The target is a nitroreductase family deazaflavin-dependent oxidoreductase from Terrabacteria group bacterium ANGP1.

Target sequence: MADWNASVIDDFHAKRGKGIGPWGDNLLLLTTRGAKSGQLRTTPLVYHRDGERYVIAASKGGAPTHPGWYHNLVKYRAAEIEVGTEKFKVRATPIPKGVERDRLYEAHGNVFAGFRDYPKKTKRIIPVVILERIR

Starting binder sequence: MTIKELIEALEGNLSVEEKLKLAIEFYEKHGPAIGEPSSNLVEYGKNPKNEKRIRREYKKYKKKAKKDPKYAPFFIAFAIAYLAMELKNQ

The two are predicted to dock like this:
Amino acid sequence: MADWNASVIDDFHAKRGKGIGPWGDNLLLLTTRGAKSGQLRTTPLVYHRDGERYVIAASKGGAPTHPGWYHNLVKYRAAEIEVGTEKFKVRATPIPKGVERDRLYEAHGNVFAGFRDYPKKTKRIIPVVILERIR
Amino acid sequence: MTIKELIEALEGNLSVEEKLKLAIEFYEKHGPAIGEPSSNLVEYGKNPKNEKRIRREYKKYKKKAKKDPKYAPFFIAFAIAYLAMELKNQ
């Protein structure tokens, strides 16, 4: 079975983060430190902007458990993202539930309406994570 | 089911709706590429501004994915978009 993330990451770099499949310019690469292993792992993710902040959702296609990268960001509140051709460190603020999560997830659904369907597939509350560039 | 078997099924006699259901099931079983929900790909396919690109990229990635499984995420994403477009056009 092909490594789907590896293929998408290669295309992201070849195209300088733009025009990637049907996802277009709406991808970032998130690099997290593994909560257990300590090893770095890179995952391409759909994002939206909330002002200067980058917002991602721990949707995992509506699966019953949170993605590994979310657990990594809960433990290590710093990460690195690549957007277009820029690569920079970010402070990660996990928002697992509450009014702020609801607002940001609704905004994510306004940009990518399919995210509205994921809560129907699972009992878990899908967290969002705010990523803010560290200067 | 392999990506090659999916391609053969999508070339077969199933209805467009059945093909779309099959493509979505395949996509979700392998885990959505990049965390993108299949409904975003469906909406992308329903937007008529994307029709020309969808037809081109679906044909391209079908050919590539038959030869090399590394193209599977691009093929299945454009297959969902393509089938959603065809279903809307019925």

All structures and binding outcomes here are computed predictions, not measurements.

## Candidate 1: H30R, E36M, N40D

After H30R, E36M and N40D, the binder is predicted to hold the target more tightly than the starting design does. R30 still packs on target W4, and D40 keeps asparagine's hydrogen bonds to the backbone of target A113 and G114. M36 gives up contacts with target V46 and Y118 to lie against W23 and F112, aromatic neighbours that plausibly suit methionine better than a charged glutamate. No swap can be credited alone, and all three enter the incumbent, the best design so far.

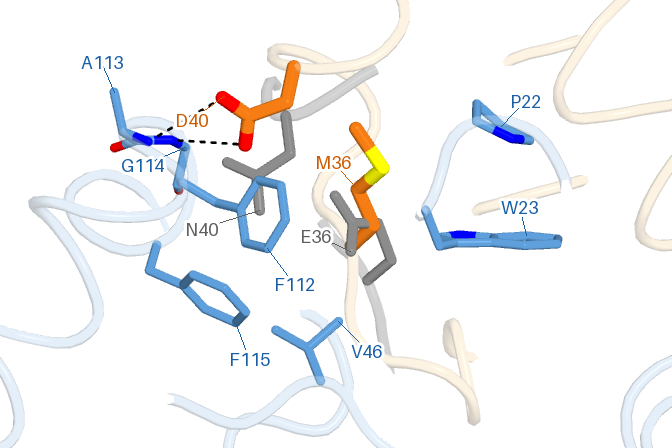
E36M and N40D near target W23, F112, A113 and G114, with old side chains gray, new ones orange and target residues blue. Only one of the repeated predictions is pictured each time, with dashes for its possible hydrogen bonds; the text counts only contacts that most of the models share.

## Candidate 2: P37S

P37S decreases the binder's predicted affinity. The loop proline packs on target F112, G114, F115 and Y118, whereas serine reaches only Y118, adding a backbone hydrogen bond to it. That bond apparently does not make up for the lost packing.

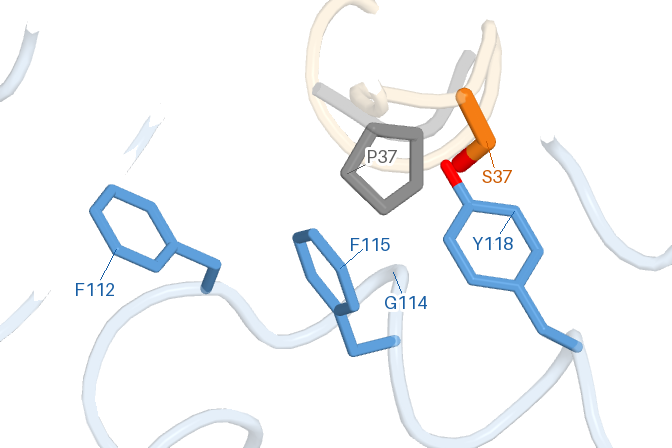
P37S beside target F112, G114, F115 and Y118.

## Candidate 3: Y71Q, I76F

On this prediction, Y71Q and I76F would make binding weaker. In the binder's fifth helix, residue 71 only grazes target S7 and residue 76 packs on target W4, both before and after. The contacts do not explain the decline.

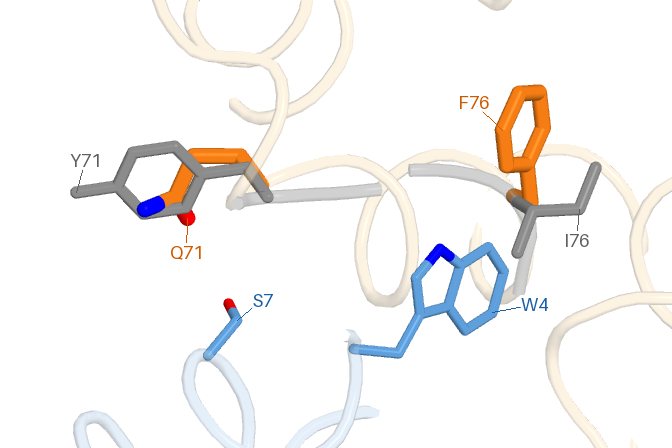
Y71Q and I76F near target W4 and S7.

## Candidate 4: P37G

With P37G, predicted affinity rises. Glycine loses proline's packing and makes a backbone hydrogen bond to target Y118. Serine makes that bond too, so the advantage more likely comes from glycine's small size or backbone freedom, which may let its neighbours settle: binder P32 now reaches target K60, M36 reaches V46, and S39 reaches G114. G37 joins the incumbent.

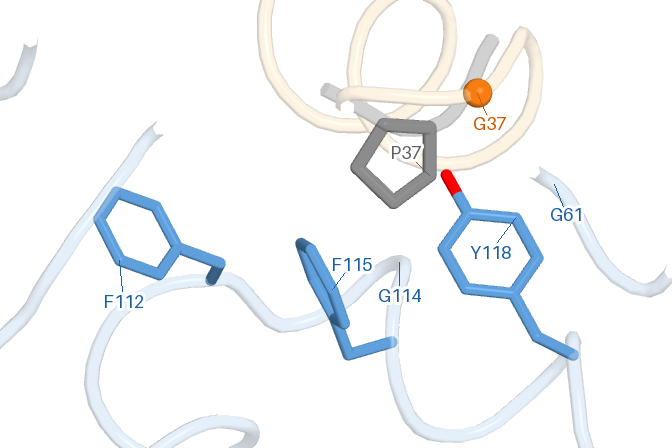
P37G beside target F112, G114, F115 and Y118.

## Candidate 5: A33L, I34A

After A33L and I34A, the modelled binder grips more tightly than the incumbent does. Leucine extends position 33's packing from target W4 to V8 and W23. Alanine at 34 lets go of target V8 and P44, stays on W23, and forms a backbone-to-backbone hydrogen bond with V46, a strand residue. Moving the bulk one place along the loop may fill the hydrophobic patch while letting the main chain approach the strand. Both swaps are kept.

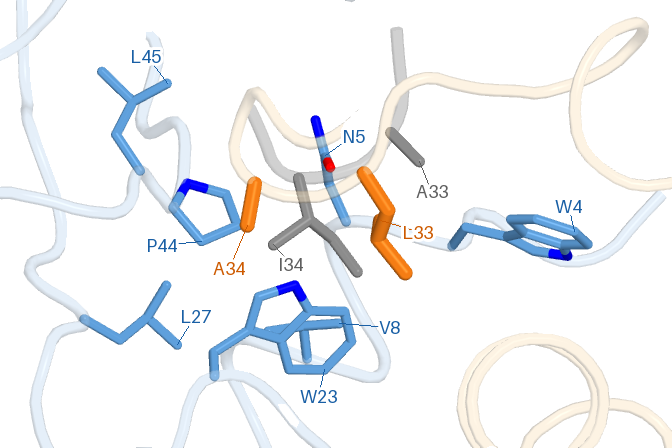
A33L and I34A among target W4, V8, W23 and P44.

## Candidate 6: P32R, E43Y, K70M

Together, P32R, E43Y and K70M lower the computed affinity. R32 adds a hydrogen bond to the backbone of target K60, Y43 spreads from target A113 onto G114 and D117, and M70 keeps the backbone bond to target S7. Binder D40, however, loses its bond to the backbone of target F115. Extra contacts need not mean a better design, and the responsible swap is unclear.

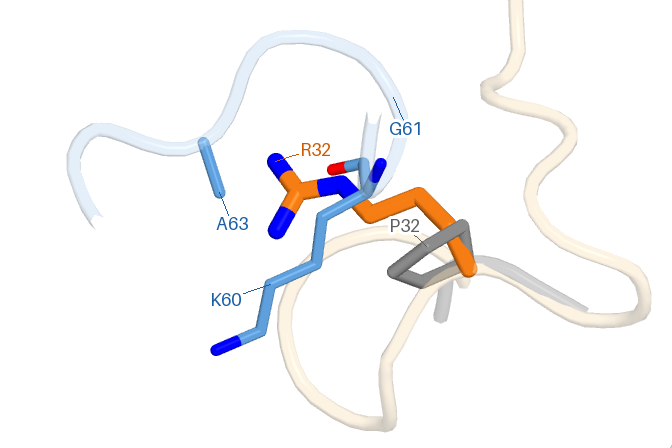
P32R beside target K60 and G61.

## Candidate 7: P32L, F74S

P32L and F74S are predicted to make binding much weaker. L32 packs on target K60 and G61 just as proline does. In the fifth helix, F74 covers target S7, V8, D11 and W23, while serine offers only a hydrogen bond to S7. Losing the ring is the likelier cause, though the pair is not separated.

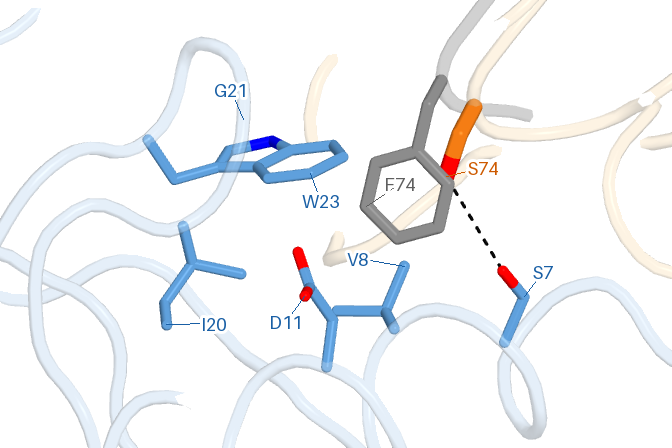
F74S facing target S7, V8, D11 and W23.

## Candidate 8: L33F, S39E, Y44W

With L33F, S39E and Y44W, expected affinity falls sharply. F33 misses target V8, which leucine reaches. E39, in the third helix, gains a salt bridge to target K121 but loses serine's packing on G114 and hydrogen bond to D117; a carboxylate beside that aspartate may be unfavorable. Binder W44 packs on target P22 as tyrosine does.

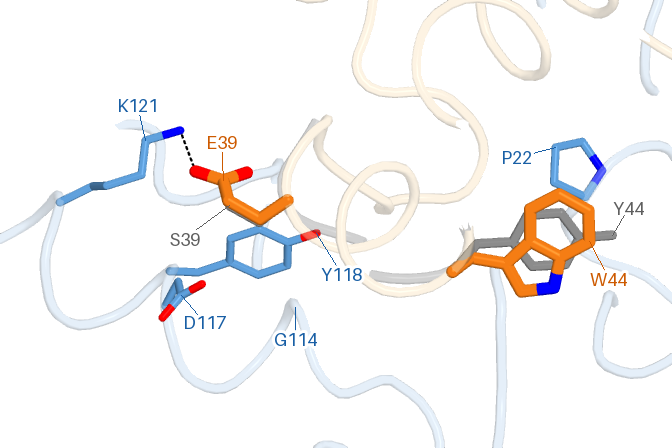
S39E and Y44W with target P22, G114, D117 and K121.

## Candidate 9: Y44W, A72L, F78E

After Y44W, A72L and F78E, the binder is predicted to hold on far more loosely than the incumbent. W44 stays on target P22 and L72 on target W4. E78 hardly reaches target G21 and P22, where phenylalanine packs, and a charge seems a poor match for that nonpolar surface. Y44W appears in this sharp drop and the previous one, so it may also contribute.

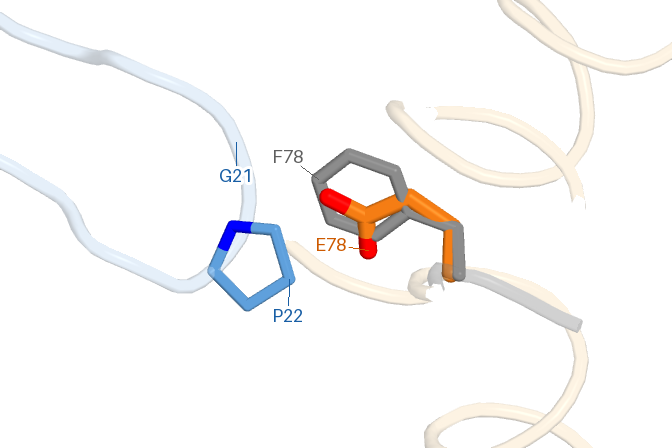
F78E beside target G21 and P22.

## Candidate 10: F74R

F74R decreases the modelled affinity. Arginine forms a salt bridge with target D11 and a hydrogen bond to S7, but abandons V8 and W23. Because this swap stands alone, it suggests that the ring's hydrophobic packing is worth more than those polar links.

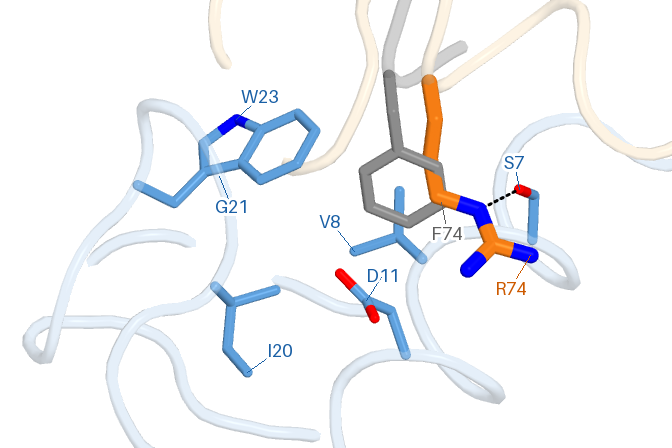
F74R facing target S7, V8, D11 and W23.

## Candidate 11: A34W, G37V

On this prediction, A34W and G37V would make binding much weaker. W34 packs on target W4, V8, W23 and P44, but the backbone bond to V46 disappears and binder L33 loses target W23. V37 packs on target G114 and Y118 without glycine's backbone bond. The added bulk may push the loop out of place.

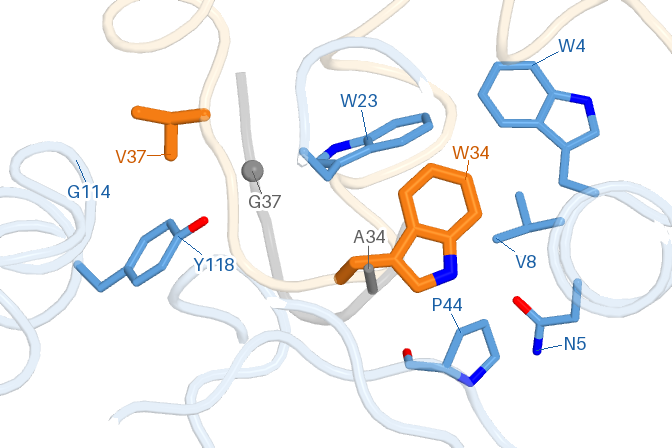
A34W and G37V with target W4, V8, W23, P44, G114 and Y118.

## Candidate 12: G37V

With G37V alone, predicted affinity falls steeply. Valine keeps the backbone bond to target Y118 this time and packs on G61 and Y118. Nearby, binder G35 loses its bond to target S59, and binder S39 its bond to target D117. A branched side chain probably distorts this stretch, and it could account for the previous result without A34W.

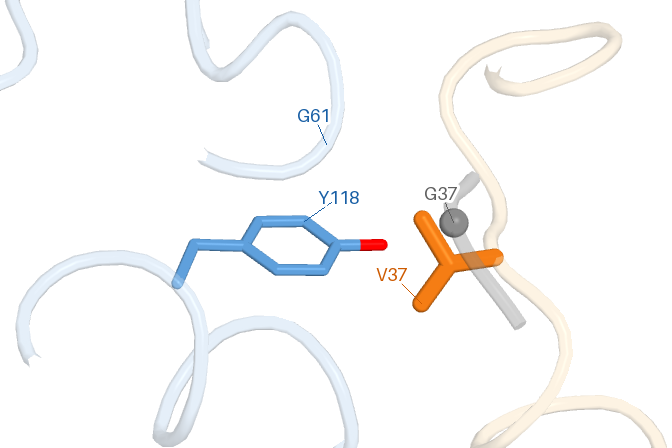
G37V beside target G61 and Y118.

## Candidate 13: Y27F, E43M, F74M

After Y27F, E43M and F74M, the computed grip is far looser than the incumbent's. Binder F27 still packs on target W4, while M43 only brushes target A113 and G114. M74 retains target W23 but not S7, V8 or D11. Although the swaps are not separated, this hints that position 74 needs the ring's breadth as well as its hydrophobicity.

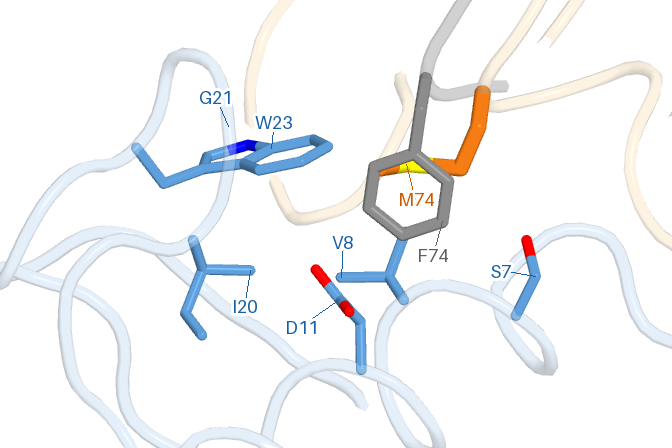
F74M facing target S7, V8, D11 and W23.

## Candidate 14: D40E, P73N

D40E and P73N greatly decrease the predicted affinity. In the incumbent, D40 hydrogen-bonds to target Y118 and to the backbone of G114 and F115. The longer glutamate shifts to F112, A113 and G114, leaving F115 and Y118. N73 adds hydrogen bonds to target W4 and S7, but binder F26 and A72 come off W4. Either change could matter.

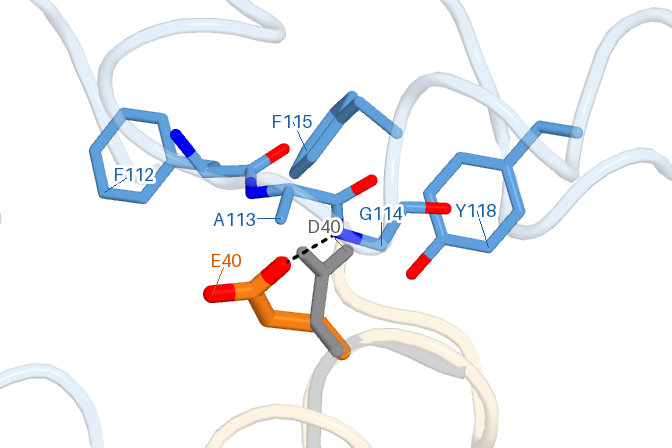
D40E beside target A113, G114, F115 and Y118.

## Candidate 15: L33A, A34I, D40N

L33A, A34I and D40N, each a return to the starting residue, are expected to weaken binding. A33 exchanges leucine's packing for a backbone bond to target N5, and I34 regains target V8 and P44 but loses the V46 bond. N40 keeps hydrogen bonds to target G114 and Y118 but not F115. The result agrees with candidate 5 without isolating position 40.

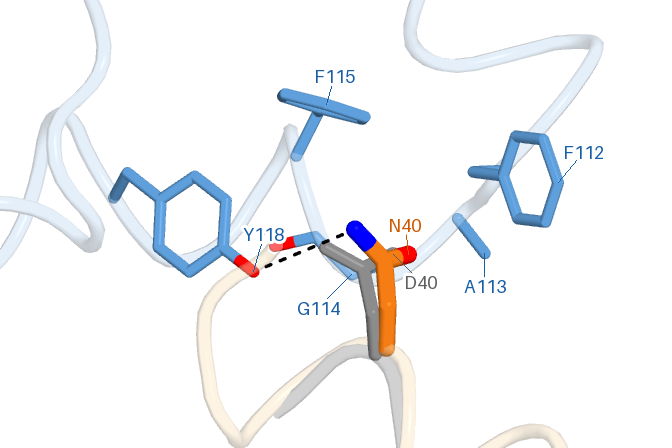
D40N beside target F112, G114, F115 and Y118.

## Candidate 16: D40E, P69F

With D40E and P69F, modelled affinity falls. Glutamate again loses target F115 and Y118, while F69 merely grazes target W4 from a position with no steady contact before. The repeated shift suggests that aspartate's shorter reach fits better. The drop is milder than in candidate 14, hinting that P73N carries its own cost.

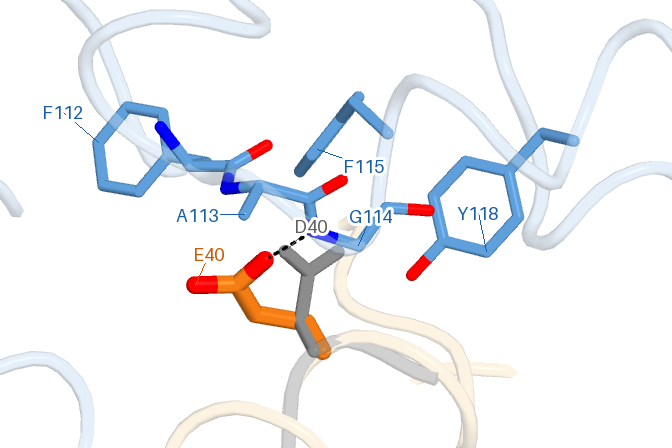
D40E with target F112, A113, G114, F115 and Y118.

## The final incumbent

The best design overall is candidate 5, carrying H30R, A33L, I34A, E36M, P37G and N40D. It is predicted to bind far better than the start, with a confidently modelled interface.

Final binder sequence: MTIKELIEALEGNLSVEEKLKLAIEFYEKRGPLAGMGSSDLVEYGKNPKNEKRIRREYKKYKKKAKKDPKYAPFFIAFAIAYLAMELKNQ

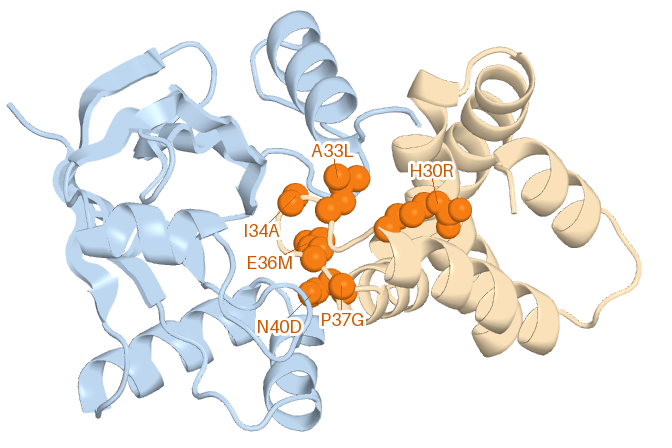
The whole final complex, with the target pale blue, the binder pale orange and side chains that differ from the start as orange spheres.

## What this target wants

The predictions favor hydrophobic cover for target W4, V8 and W23, supplied by binder L33 and F74, with M36 spanning target W23, V46 and F112. Binder Y44 and F78 lay aromatic rings against target P22. In the binder's loop, they favor alanine at 34 alongside L33, and glycine at 37, where the main chain bonds to target V46 and Y118 respectively. Against target G114 to Y118, they favor the short polar side chains of binder S39 and D40.

They argue against valine or serine at binder position 37 and against trading F74 for a salt bridge. Less certainly, since these swaps come in groups, they discourage longer side chains at 39 and 40, tryptophan at 44 and a charge at 78. Added contacts are best viewed with caution when they cost hydrophobic packing or existing backbone hydrogen bonds.